# Mutating a nanobody against the surface composition regulator

Target, the surface composition regulator of Enterobacteriaceae: MELPNAQSVNDFDFLARSFARMESEGLPVDLTAITGNMPEELRKWFCRRYVQYCKHEIKNENEVTF

Starting nanobody, numbered sequentially along the chain: QVQLQESGGGLVQAGGSLRLSCAASGTTSRIPVMGWYRQAPGKERELVASIVGRSWLIYADSVKGRFTISRDNAKNTVYLQMNSLKPEDTAVYYCAVDDDGDGIWNGVLDYWGQGTQVTVSS

In silico complex, binder last:
Amino acid sequence: MELPNAQSVNDFDFLARSFARMESEGLPVDLTAITGNMPEELRKWFCRRYVQYCKHEIKNENEVTF
Amino acid sequence: QVQLQESGGGLVQAGGSLRLSCAASGTTSRIPVMGWYRQAPGKERELVASIVGRSWLIYADSVKGRFTISRDNAKNTVYLQMNSLKPEDTAVYYCAVDDDGDGIWNGVLDYWGQGTQVTVSS
């Protein structure tokens, strides 16, 4: 099991945020392919971060209706 | 309060196919994680497939290449296309949703359906 170091955590967190934003804008992202080579614990952590950013984008959609 | 209703289960011969559907009600917001779990008699409930966001697909190794998860982008409905079914796929299949991305891996999800029986005869 490999856990991310401090710099890797920042890089993957930025990716999770970026991909959630791209998906909300309708841009094509193949997250299955991008995450397929991650060690299991990194993939689980990345999943948590990505979902939190997705929830953020969903909230923004509901709050901005014009 | 989200409610989940599964459909599409049944009895099928080995090598056959079934398509499960799960509709979520009780919310108008998109649900960030939807998935399928199964539990065979005497076994622990296990993840079968999950869709995270709109496009991130996660499968158990035992079903890769045979099962396909998808969702309807216009509503909170998730599907499981099950092909090349084997007797070991026999189980109660549960739809479940997860709001934090952790429940997929620990099996503690926010809402669960009642389950639909899938029986694969040899």
């Amino acid at each position: 099991m490999e856990l991310p170091n401090a710099q890797s955590v920042n890089d993957f967190d930025f990716l999770a945020r970026s991909f959630a934003r791209m998906e909300s804008e309708g841009l094509p992202v193949d997250l299955t392919a991008i995450t397929g080579n991650m060690p299991e614990e990194l993939r689980k952590w990345f999943c948590r971060r990505y979902v939190q950013y997705c929830k953020h984008e969903i909230k923004n959609e509901n709050e901005v209706t014009f | 309060q989200v409610q989940l209703q599964e459909s599409g289960g049944g009895l099928v011969q080995a090598g056959g196919s079934l398509r499960l559907s799960c509709a979520a009600s009780g919310t108008t917001s998109r649900i960030p994680v939807m998935g399928w779990y199964r539990q065979a008699p005497g076994k622990e409930r296990e993840l079968v497939a999950s869709i995270v966001g709109r496009s991130w697909l996660i499968y158990a190794d035992s079903v890769k290449g045979r099962f396909t998860i998808s969702r309807d982008n216009a509503k909170n409905t998730v599907y499981l296309q099950m092909n090349s079914l084997k007797p070991e796929d026999t189980a109660v299949y549960y739809c479940a949703v997860d709001d934090d991305g952790d429940g997929i891996w620990n099996g503690v999800l926010d809402y669960w359906g009642q389950g639909t029986q899938v029986t694969v005869s040899s």

All structures and binding outcomes here are computed predictions, not laboratory measurements.

## W56L and D99S

The binder's W56, in CDR2, packs against target L31, T35, F46, C47 and Y50 and hydrogen-bonds to T35. D99, in CDR3, holds target K55 by a salt bridge and a backbone hydrogen bond. If W56L and D99S are applied, predicted binding falls sharply. No reliable pose emerges, perhaps because both a broad ring and a charge are gone. The starting design remains the parent sequence, which changes only when a mutant improves on it.

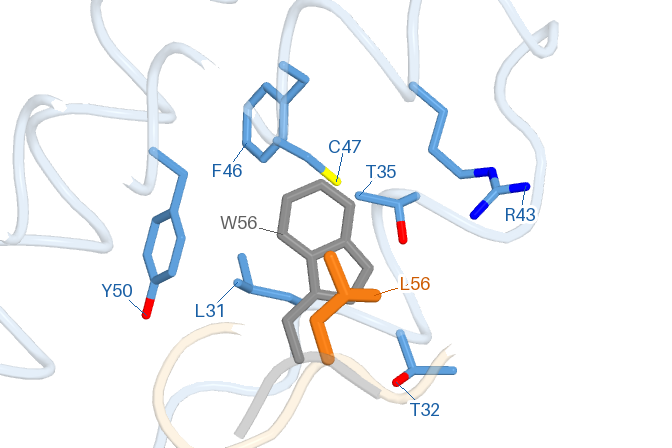
W56L near target L31, T35, C47 and Y50, with the old side chain gray, the new one orange and target residues blue. These views use one predicted model apiece and draw its polar contacts as dashes; a bond that most other predictions lack is treated as absent in the text.

## R30S and W105Y

R30, in CDR1, touches target I58 and pairs with E61, while W105, in CDR3, lies against target K44 and C47. The predicted effect of R30S with W105Y is to reduce binding. The mutant has no dependable pose, and either mutation could be responsible.

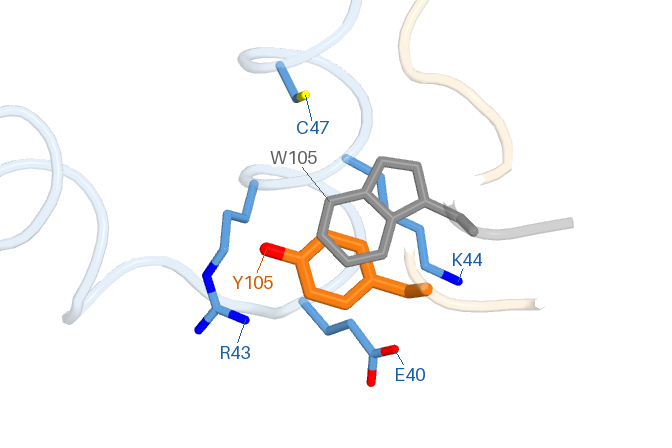
W105Y beside target E40, R43, K44 and C47.

## D100E and W105M

D100, in CDR3, grazes target R48, V51 and Q52, and W105 rests on target K44 and C47. If the binder undergoes D100E and W105M, its complex is expected to form far less readily. The new contacts are uncertain, but flexible methionine may replace a flat ring poorly.

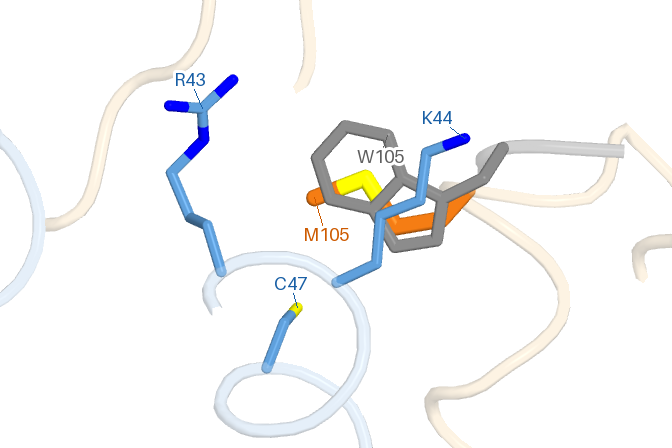
W105M beside target R43, K44 and C47.

## I104V and N106T

In CDR3, I104 brushes target C47, and N106 has no lasting contact. With I104V and N106T, predicted binding goes up. V104 still only brushes C47, but T106 packs against target K44. Binder W56 gains contacts with target V29, D30 and T32, while binder R30 and V33 lose theirs. Closer seating of CDR2 and CDR3 may explain the gain, and both mutations enter the parent sequence.

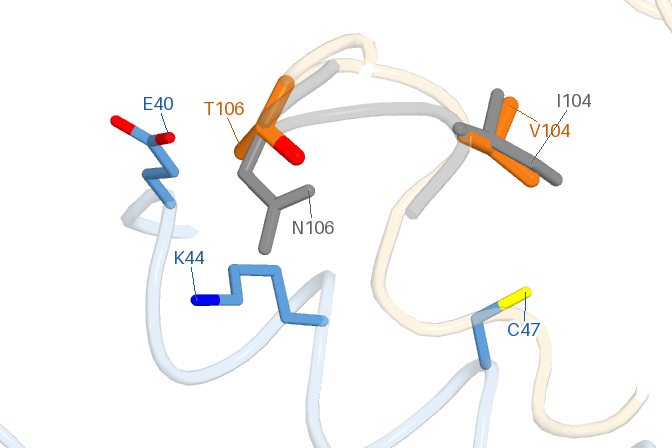
N106T and I104V near target E40, K44 and C47, with the old binder laid onto the new pose.

## G53K and W105Y

G53, in CDR2, lightly touches target E23, and W105 now sits against target R43 and C47. Relative to the parent sequence, G53K with W105Y greatly reduces computed binding. Lysine could in principle pair with E23, but no trustworthy pose is available to explain the loss.

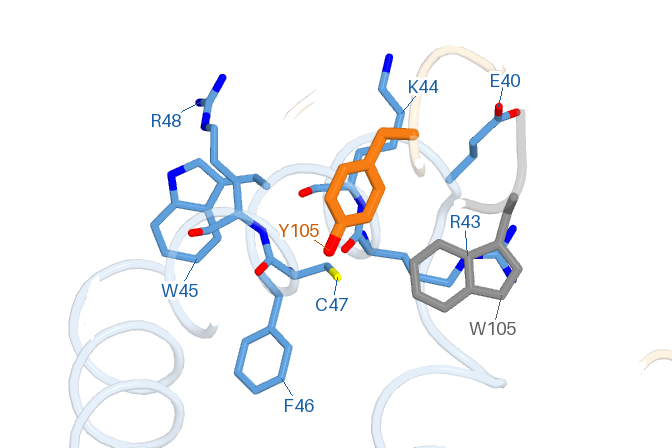
W105Y laid onto the parent pose, near target R43, K44, C47 and R48.

## G101P and W105N

G101, in CDR3, skims target C47 and V51, near where W105 meets target R43 and C47. After G101P and W105N, the complex is predicted to form much less readily. Its geometry is unresolved. Proline may constrain the loop, and asparagine offers little nonpolar surface to the target helix.

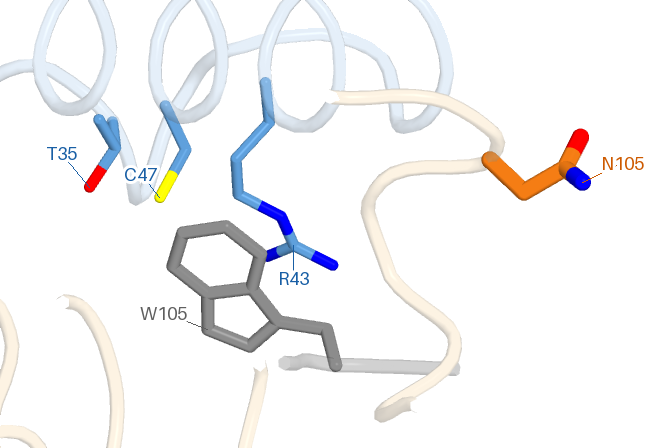
W105N laid onto the parent pose, near target T35, R43 and C47.

## G53R and D102S

G53 scarcely reaches target E23, whereas D102, in CDR3, packs and forms a salt bridge with target R48. If G53R and D102S are applied, modelled binding rises. R53 forms a salt bridge with E23 and lies along target Y50 and C54, while S102 only grazes target K44 and R48. Arginine's charge and long stem plausibly outweigh the lost pairing. Both mutations are carried forward.

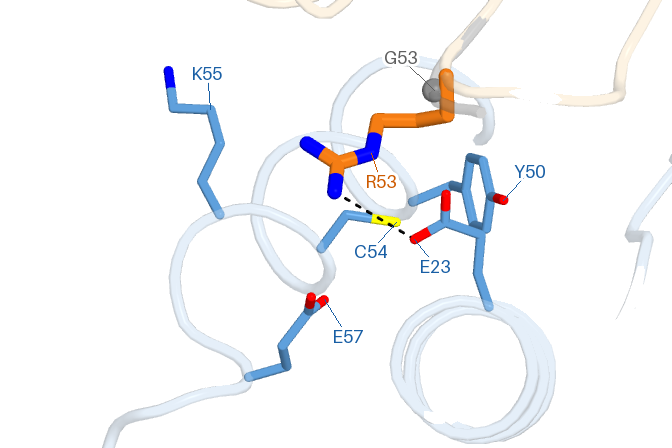
G53R among target E23, Y50 and C54.

## S102D and W105Y

S102 lightly touches target K44 and R48, and W105 leans on target R43 and C47. The computed effect of S102D with W105Y is much weaker binding. D102 regains its salt bridge to R48, but Y105 leaves R43 and C47 and merely brushes R48. Binder D99 also loses its salt bridge to target K55. The restored pair apparently cannot repay these losses.

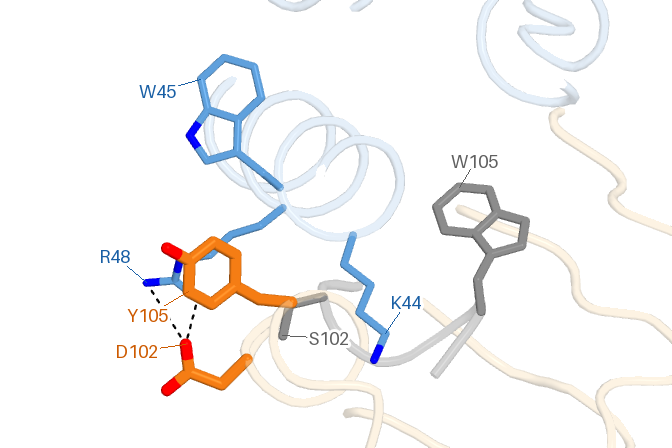
W105Y and S102D near target K44, W45 and R48, with the old binder laid onto the new pose.

## S55E and W105L

S55, in CDR2, nestles against target loop residues P28 and V29, while W105 covers target R43 and C47. With S55E and W105L, the complex is expected to form far less readily. No clear pose results. Glutamate may crowd the loop, and leucine may cover too little of the helix.

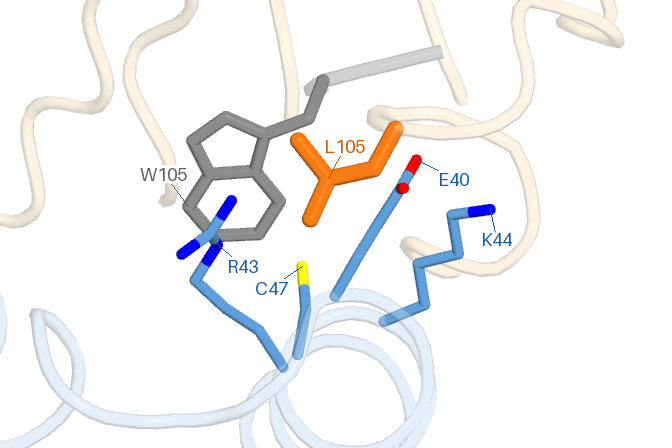
W105L beside target E40, R43, K44 and C47.

## R53Y and S102D

R53 pairs with target E23 and contacts Y50 and C54, and S102 skims target K44 and R48. If R53Y and S102D are applied, predicted binding goes down. Y53 keeps the packing without the salt bridge, D102 pairs with R48, and binder V52 loses contact with target C47 and Y50. This suggests that pairing with E23 is worth more than pairing with R48, although neither mutation is isolated.

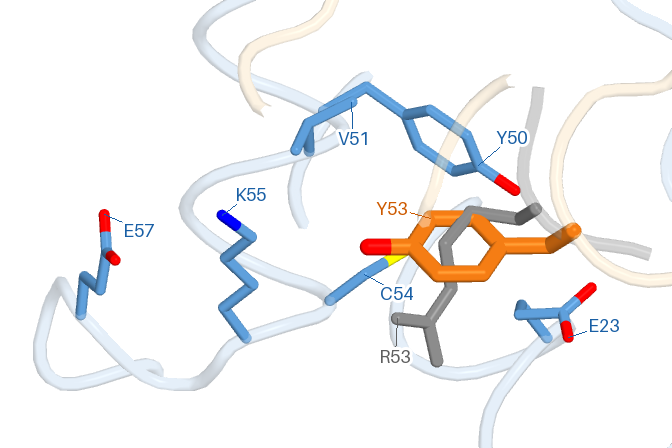
R53Y among target E23, Y50, V51 and C54.

## V52W and D99I

V52, in CDR2, fits against target C47 and Y50, and D99 bonds to target K55. Together, V52W and D99I greatly reduce modelled binding. The mutant cannot be placed reliably. Tryptophan may be too bulky here, and isoleucine cannot form a salt bridge.

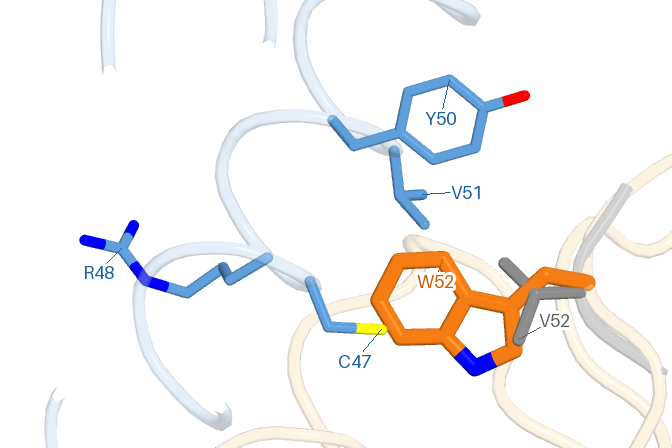
V52W laid onto the parent pose, near target C47, R48, Y50 and V51.

## D99A and D100L

D99 pairs with target K55, and D100 now rests against target R48. If the binder undergoes D99A and D100L, the complex is predicted to form much less readily. No convincing pose remains, possibly because two negative charges disappear from beside a basic helix face.

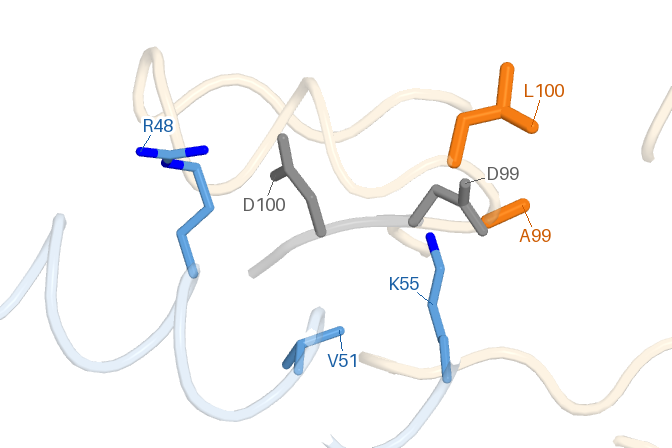
D100L and D99A laid onto the parent pose, near target R48, V51 and K55.

## R53G and W105D

R53 spans target E23, Y50 and C54, and W105 contacts target R43 and C47. With R53G and W105D, expected binding drops steeply. The pose is uncertain, but losing two large packing side chains and a salt bridge is a likely cause.

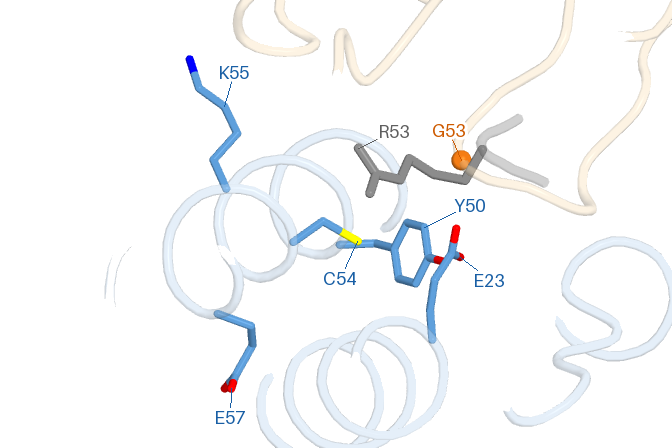
R53G near target E23, Y50 and C54.

## S55G and V104I

S55 touches target P28 and V29, while V104 now has no consistent contact. The predicted effect of S55G with V104I is a large loss of binding. No settled pose explains it, though glycine may loosen CDR2 next to binder W56.

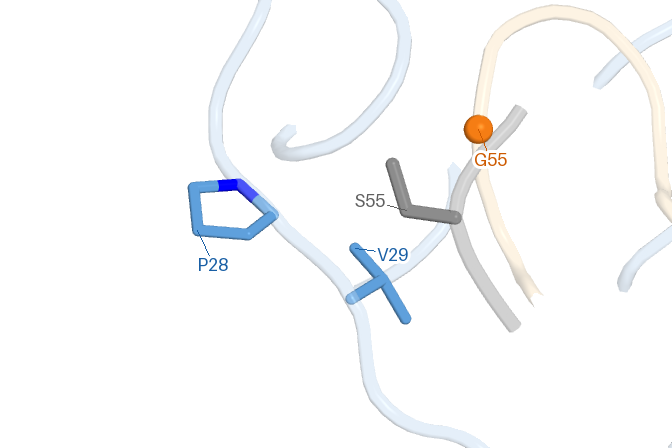
S55G beside target P28 and V29.

## P32S and W105Y

P32, in CDR1, packs against target V51, and W105 against target R43 and C47. After P32S and W105Y, the complex is predicted to form more readily. S32 keeps the V51 contact and hydrogen-bonds to target K55, as does the backbone of binder R30. Y105 retains R43 and C47 and adds packing and a hydrogen bond with target T35.

The added polar bonds probably help because the packing at both positions survives. W105Y also appears in three poorer mutants, so its value seems to depend on the surrounding sequence. Both mutations join the parent sequence.

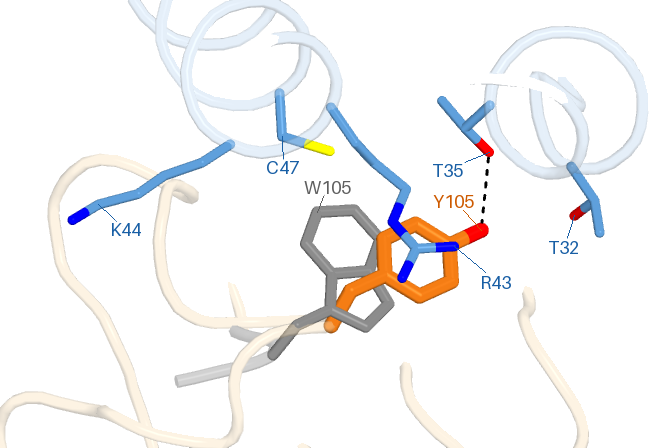
W105Y among target T32, T35, R43, K44 and C47.

## S55F and W56F

S55 hydrogen-bonds to the backbone of target V29. W56 contacts target D30, L31, T32, T35, C47 and Y50, with a hydrogen bond to T32. If S55F and W56F are applied, computed binding falls sharply. F55 lies against target E23, G26 and V29, while F56 retains only L31 and T35. The likely cost is the loss of both hydrogen bonds and of tryptophan's reach to C47 and Y50.

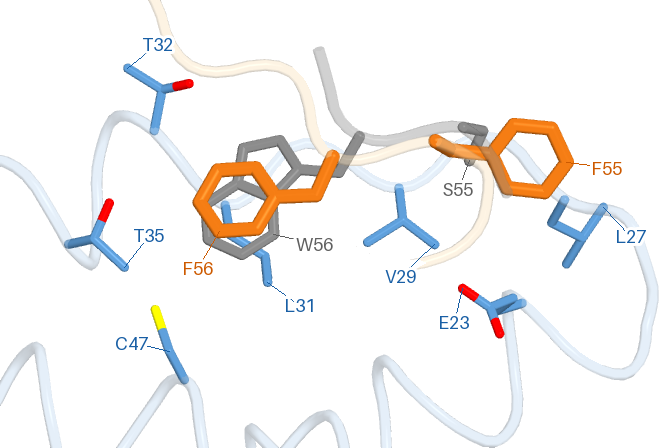
W56F and S55F near target E23, V29, L31, T32, T35 and C47.

## D99G and Y105P

D99 bonds to target K55, and Y105 engages target T35, R43 and C47. Relative to the parent sequence, D99G with Y105P greatly reduces predicted binding. The pose shifts, G99 hardly reaches K55, and P105 makes no stable contact. Binder D98 takes over the salt bridge to K55, but this apparently cannot offset the missing ring and the hydrogen bonds lost from binder S32 and W56.

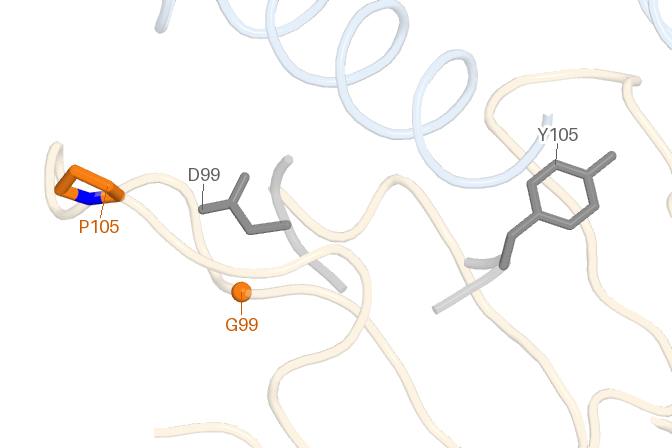
Y105P and D99G, with the old binder laid onto the new pose.

## P32S, G53R, D102S, I104V, W105Y and N106T

The best design combines these six mutations. It has a confidently modelled interface and is predicted to bind far better than the start.

Its sequence: QVQLQESGGGLVQAGGSLRLSCAASGTTSRISVMGWYRQAPGKERELVASIVRRSWLIYADSVKGRFTISRDNAKNTVYLQMNSLKPEDTAVYYCAVDDDGSGVYTGVLDYWGQGTQVTVSS

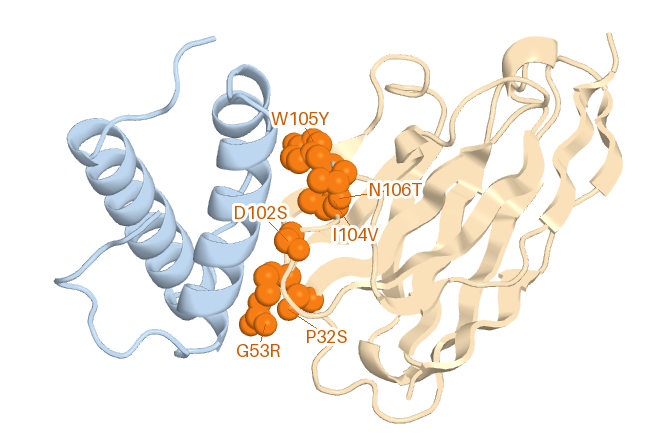
The whole complex, with the target pale blue, the binder pale orange and side chains that differ from the start as orange spheres.

Because the mutations come in pairs, preferences at single positions are inferences. In CDR2, the predictions favor tryptophan at 56, reaching from target D30–T35 across to C47 and Y50, and arginine at 53, pairing with target E23. Compact neighbors suit them: valine at 52 against target Y50, and serine at 55 bonded to the backbone of target V29.

Elsewhere they favor aspartate at 99 and serine at 32 to hold target K55, with valine at 104 and threonine at 106 against target C47 and K44. Position 105 does best with an aromatic ring, either tryptophan or, alongside binder S32, tyrosine. The predictions argue against nonaromatic residues at 105, smaller ones at 56, bulk at 52 or 55, glycine at 55, and loss of charge at 53 or 99.